The target is a bacterial 7,8-dihydroneopterin aldolase.

Target sequence: MTKARRLGARPAEAQDEILIQGIRIPCALGVTATERKMRRPVLVDLELGLDLERAGITDRLSDTVDYGAVYQVVEEVANQRDYRLVESLCEEIIEAIFDAFPVDEIQITARKFAPLAGSVEHTGVRLRRYRSV

Starting nanobody, numbered sequentially along the chain: QVQLQESGGGLVQAGGSLRLSCAASGTIVSDYNMGWYRQAPGKQREWVAGITNKGSITYADFVKGRFTISRDNAKNTVFLQMNSLKPEDTAVYYCNRYLTVGLIQYRPWGKGTQVTVSS

All structures and binding effects described here were computed, and none was measured.

The first mutant combined Asp31Gln in CDR1 with Leu99Thr and Tyr106Asn in CDR3. In the starting nanobody, which served as the reference, Asp31 lay against the target's Arg81, Leu99 rested on the target's helical Glu76 and Val77, and Tyr106 hydrogen-bonded to the target's Gln80. Engineered into the reference, these substitutions were predicted to loosen binding greatly. The mutant could not be placed on the target with confidence. Smaller, more polar side chains at 99 and 106 may have covered the surface less well, but no single change could be blamed.

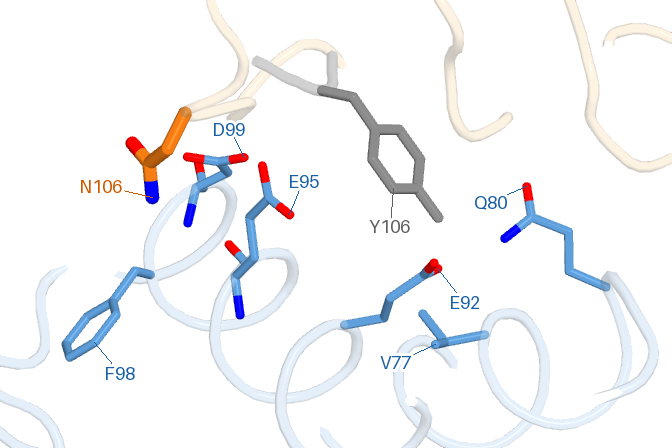
Tyr106Asn laid onto the reference pose near target Gln80, Glu95 and Asp99, with the old side chain gray, the new one orange and target residues blue. Here and below, any dashes link polar atoms that lie close in one sampled model; the text counts only contacts that most of the models share.

Asn53Thr changed a CDR2 residue that hydrogen-bonded to the backbone of the target's Gln80. This mutant's engagement with the target was predicted to remain about steady, and the reference was kept. Thr53 preserved the bond and also leaned against Gln80. Elsewhere, binder Arg97 gained a salt bridge to the target's Glu95, while binder Tyr32 lost touch with Gln80 and Arg81. A hydroxyl could apparently stand in for the amide, and the other shifts may have cancelled out.

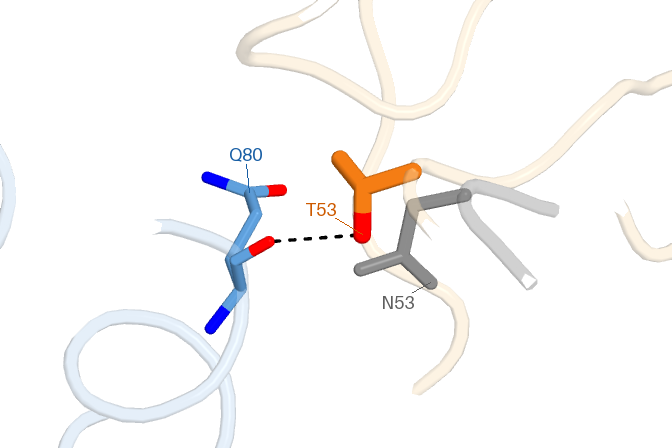
Asn53Thr beside the target's Gln80.

Leu99Asn altered only the CDR3 leucine that sat on the target's Glu76 and Val77. The prediction flagged a possible large loss of affinity, with no reliable binding geometry. Asparagine is close to leucine in size but polar, and an amide is costly to bury without hydrogen-bond partners. The site therefore probably favored a nonpolar side chain.

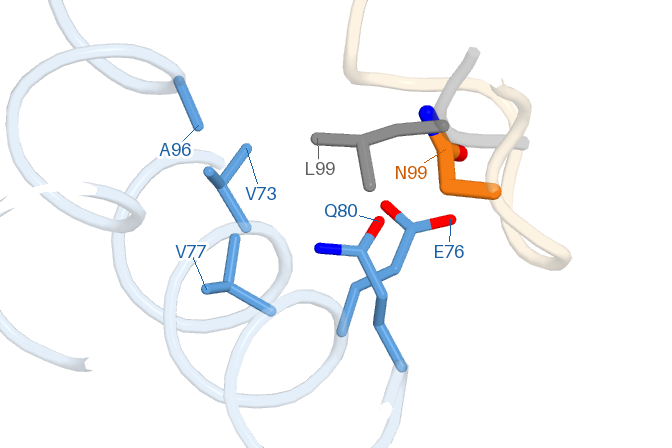
Leu99Asn among the target's Val73, Glu76, Val77 and Ala96.

Asp31Asn, Thr100Pro and Tyr106Leu were tried together. Binder Asp31 and Tyr106 touched the target's Arg81 and Gln80, respectively, and Thr100 in CDR3 hydrogen-bonded to the target's Glu76 through both backbone and side chain. The computed outcome for engagement was a large loss, and the complex had no dependable structure. Proline has neither a backbone NH nor a hydroxyl to offer a carboxylate, which made it a plausible culprit. However, leucine also lacks the hydroxyl of Tyr106, and the effects were not separated.

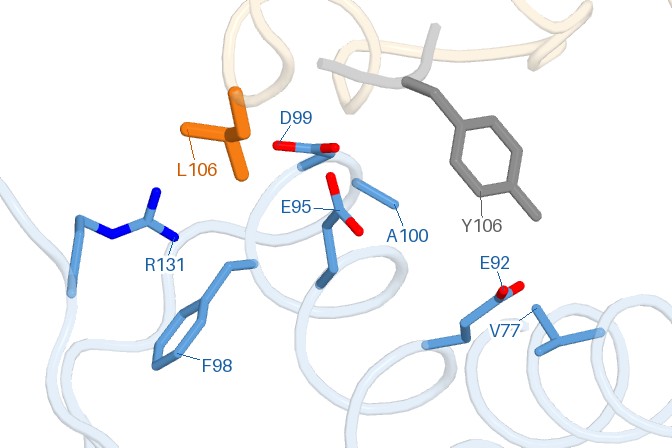
Tyr106Leu laid onto the reference pose near the target's Glu95, Phe98, Asp99 and Ala100.

Asp31Ile, Asn53Arg and Tyr106Ser replaced binder residues that met the target at Arg81, the Gln80 backbone and Gln80, respectively. Introduced together, they were predicted to weaken binding sharply, leaving the nanobody's position uncertain. A long, positive arginine at 53 might have been unwelcome near the target's Arg81, and serine at 106 gave up an entire aromatic ring. Both explanations remained conjecture.

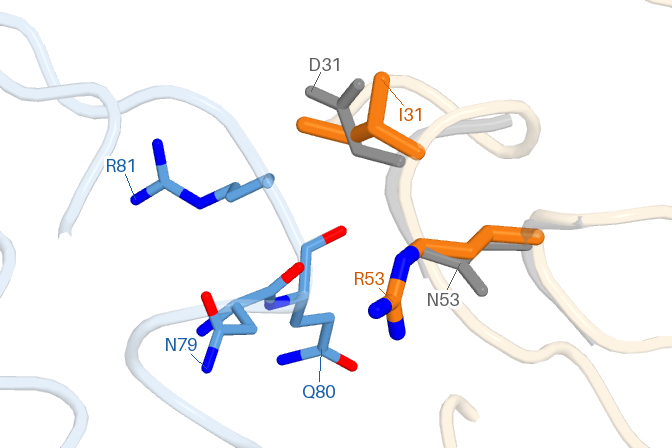
Asn53Arg and Asp31Ile laid onto the reference pose beside the target's Asn79, Gln80 and Arg81.

Another mutant carried Asn33Asp, Leu99Phe and Arg107Gln. Asn33 in CDR1 hydrogen-bonded to the target's Glu76, Leu99 lay on Glu76 and Val77, and Arg107 in CDR3 formed a salt bridge with the target's Asp99. Modelled engagement faded markedly, and no convincing complex emerged. Aspartate would have put a negative charge beside Glu76, while glutamine removed a positive partner for Asp99. Both moves seemed ill suited to an acidic surface, although the bulk of phenylalanine could also have mattered.

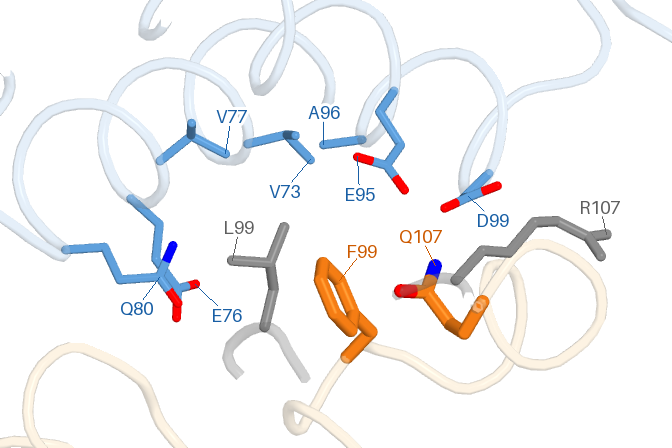
Leu99Phe and Arg107Gln laid onto the reference pose near the target's Glu76, Val77, Glu95 and Asp99.

Leu99Ile exchanged the binder leucine on the target's Glu76 and Val77 for its isomer. The calculation signalled a possible steep drop in affinity and yielded no trustworthy placement. Isoleucine is just as nonpolar but branches closer to the backbone, so hydrophobicity alone was evidently insufficient. Shape may have mattered, though there were no contacts to show how.

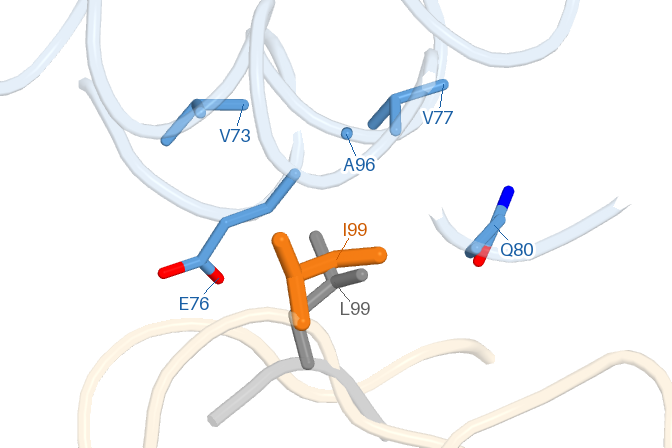
Leu99Ile near the target's Val73, Glu76 and Val77.

Asp31Trp, Asn53Ser and Thr100Ile changed a position in each CDR. The old residues respectively touched the target's Arg81, bonded to its Gln80 backbone and bonded to its Glu76. The predicted outcome for engagement was an improvement, and this mutant became the reference. Trp31 lay against Arg81, where an indole ring could offer a cation–π interaction. Ser53 kept the backbone bond and nestled against Gln80. Ile100 retained only the backbone bond to Glu76, so the threonine hydroxyl appeared dispensable here. Binder Lys54 gained a hydrogen bond to the target's Asn79 backbone, and binder Arg97 and Tyr106 reached the target's Glu95, by salt bridge and packing respectively. Tyr32 lost its contacts with Gln80 and Arg81. The credit belonged to the three substitutions jointly.

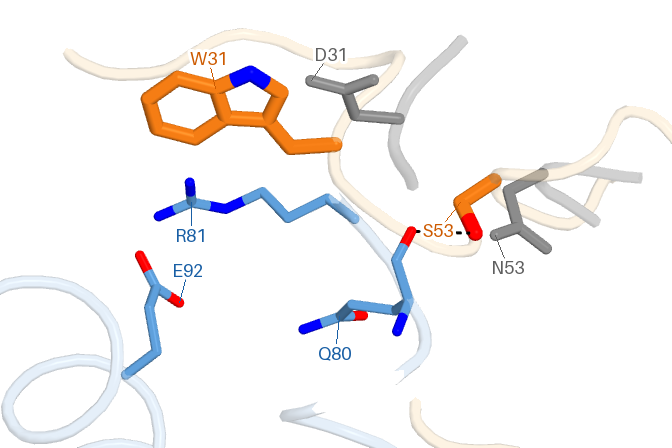
Asp31Trp and Asn53Ser with the target's Gln80, Arg81 and Glu92.

Gly102Phe put a side chain on a CDR3 position that had made no consistent contact with the target. Built into the new reference, it tightened predicted binding and was carried forward. Phe102 settled on the target's helical Ala69 and Gln72. Binder Trp31 added a backbone hydrogen bond to the target's Gln80, while binder Arg107 lost its salt bridge to the target's Asp99. The gain could be assigned to this one substitution, probably because the ring buried surface that glycine had left uncovered.

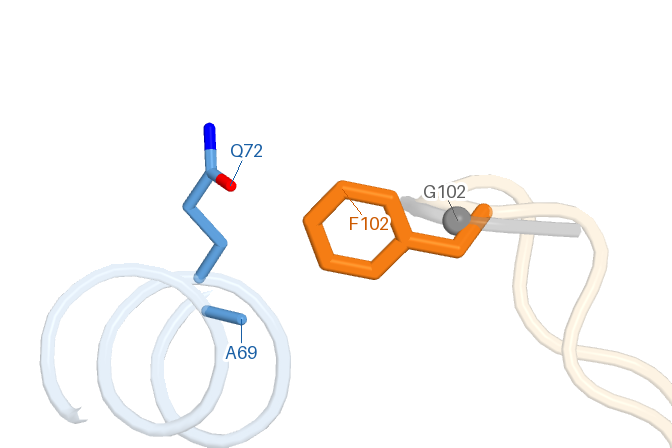
Gly102Phe beside the target's Ala69 and Gln72.

Tyr32Arg in CDR1 came with Leu103Asn and Ile104Leu in CDR3. Tyr32 had touched and hydrogen-bonded to the target's Glu92, Leu103 had no lasting contact, and Ile104 had rested on the target's Ala100. Engagement was predicted to intensify, and this mutant became the reference. Arg32 formed salt bridges with Glu92 and Glu95, Asn103 only grazed Ala100, and Leu104 covered the target's Asp99 as well as Ala100. Binder Phe102 traded Gln72 for Val73 and Ala100, binder Leu99 took over from Val101 on Val73, and Trp31 lost its backbone bond to Gln80. Charge pairing was an attractive explanation, but the CDR3 repacking could have contributed as much.

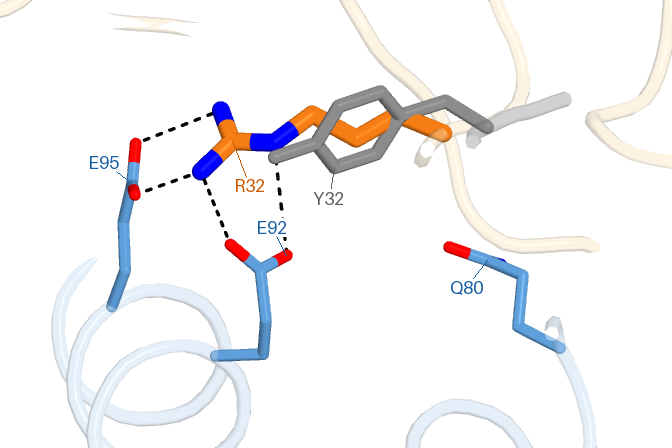
Tyr32Arg with the target's Gln80, Glu92 and Glu95.

Leu99Asp, Leu104Val and Tyr106Arg all fell in CDR3. Binder Leu99 now lay on the target's Val73, Glu76 and Val77, and Leu104 on its Asp99 and Ala100. Tyr106 made a backbone-to-backbone hydrogen bond with the target's Asp99 and spread over the stretch from there to Pro102. The prediction warned of a possible large affinity loss and gave no credible bound arrangement. A carboxylate between valines and beside a glutamate was probably unfavorable, though the shorter valine and the missing ring may have added to the cost.

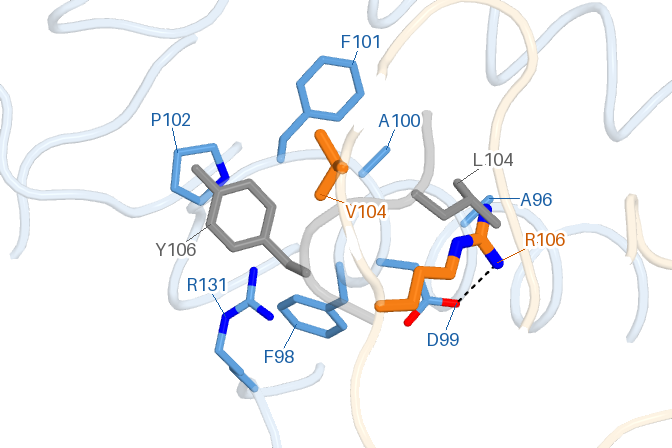
Tyr106Arg and Leu104Val near the target's Asp99, Ala100, Phe101 and Pro102.

Ile100Asn changed the CDR3 residue whose backbone hydrogen-bonded to the target's Glu76. The modelled result for engagement was a large loss. Asn100 kept that bond and even pressed against Glu76, but binder Asn33 lost its own bond to Glu76, and binder Leu99 slipped off Val77. Threonine and isoleucine, both accommodated at this position, branch at the β-carbon, whereas asparagine and proline do not. Such branching may have held the loop in a shape that suited its neighbors.

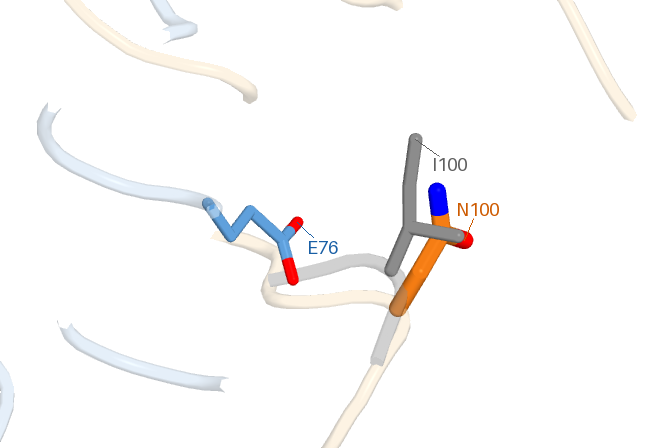
Ile100Asn beside the target's Glu76.

Trp31Arg, Leu104Ile and Tyr106Leu replaced the binder residues lying on the target's Arg81, on Asp99 and Ala100, and along Asp99 to Pro102, respectively. Placed in the reference, they were expected to loosen binding severely, and the docking became uncertain. Arginine at 31 would have faced another positive charge, and leucine at 106 offered less surface than tyrosine. Isoleucine at 104 had been accommodated in earlier references and seemed the least likely cause.

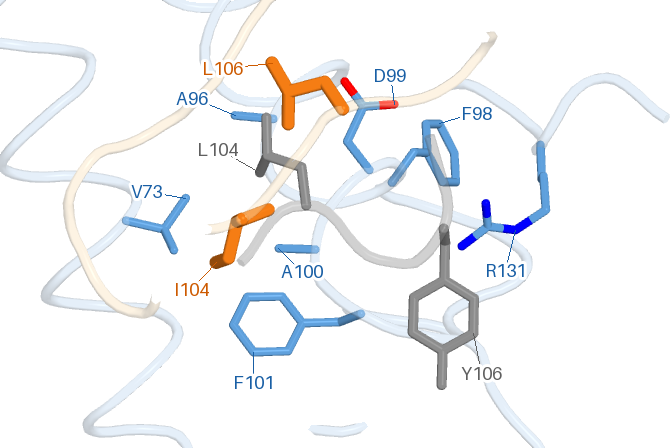
Tyr106Leu and Leu104Ile laid onto the reference pose near the target's Asp99, Ala100 and Phe101.

Leu99Phe was then tested alone, replacing the binder leucine on the target's Val73, Glu76 and Val77. Predicted engagement fell off strongly. Phe99 still touched Val73 and Glu76, but left Val77 for Ala96 and Ala100. Binder Leu104 lost its hold on the target's Asp99 and Ala100, and binder Gln105 lost its backbone bond to Asp99, although Arg97 gained a salt bridge there. The larger ring seemed to have found room by displacing the rest of CDR3.

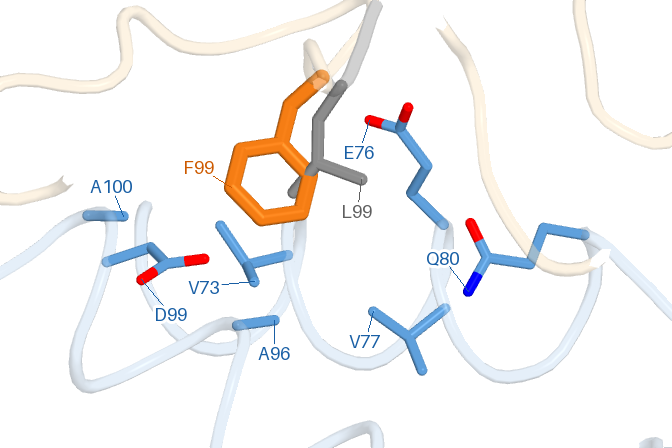
Leu99Phe among the target's Val73, Glu76, Val77, Ala96 and Ala100.

Leu99Val shortened the same side chain over the target's Val73, Glu76 and Val77. The prediction suggested possibly no real change in affinity, and the reference stood. Val99 touched only Glu76, while binder Val101 picked up Val73 and perhaps compensated. The contacts did not explain why valine was tolerated when the similarly branched isoleucine was not, and the two were tested in different references.

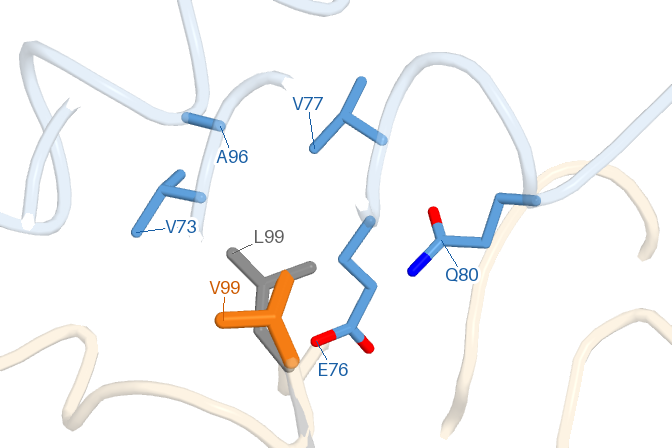
Leu99Val near the target's Val73, Glu76 and Val77.

The best design overall carried Asp31Trp, Tyr32Arg, Asn53Ser, Thr100Ile, Gly102Phe, Leu103Asn and Ile104Leu. It was predicted to bind far better than the starting nanobody, with a confidently modelled interface.

Final sequence: QVQLQESGGGLVQAGGSLRLSCAASGTIVSWRNMGWYRQAPGKQREWVAGITSKGSITYADFVKGRFTISRDNAKNTVFLQMNSLKPEDTAVYYCNRYLIVFNLQYRPWGKGTQVTVSS

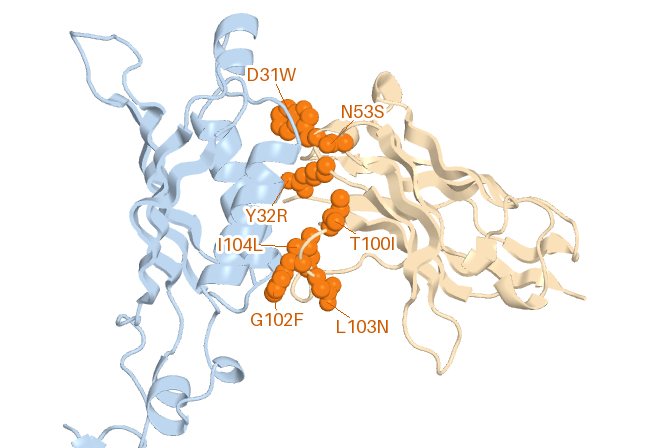
The whole final complex, with the target pale blue, the binder pale orange and side chains that differ from the start as orange spheres.

Taken together, the predictions favored a binder that covered the target's nonpolar helical surface and complemented the acids around it. The target's Glu76 drew hydrogen bonds from binder Asn33 and the backbones of residues 100 and 101, with a β-branched side chain preferred at 100. Binder position 99 suited leucine or, in the best design, valine, and phenylalanine at 102 covered the target's Ala69, Val73 and Ala100. Binder Leu104 and Tyr106 lay over the target's Asp99 and Ala100, secured by backbone bonds from 105 and 106. Arginines at binder positions 32 and 107 paired with the target's Glu92, Glu95 and Asp99. Tryptophan at 31 sat on the target's Arg81, and a small polar residue at 53 met its Gln80 backbone.

The predictions argued against asparagine, isoleucine or phenylalanine at binder position 99 and asparagine at 100. Less firmly, because these came only in combinations, they disfavored proline at 100, replacement of Tyr106, acids near the target's Glu76 and arginines near its Arg81.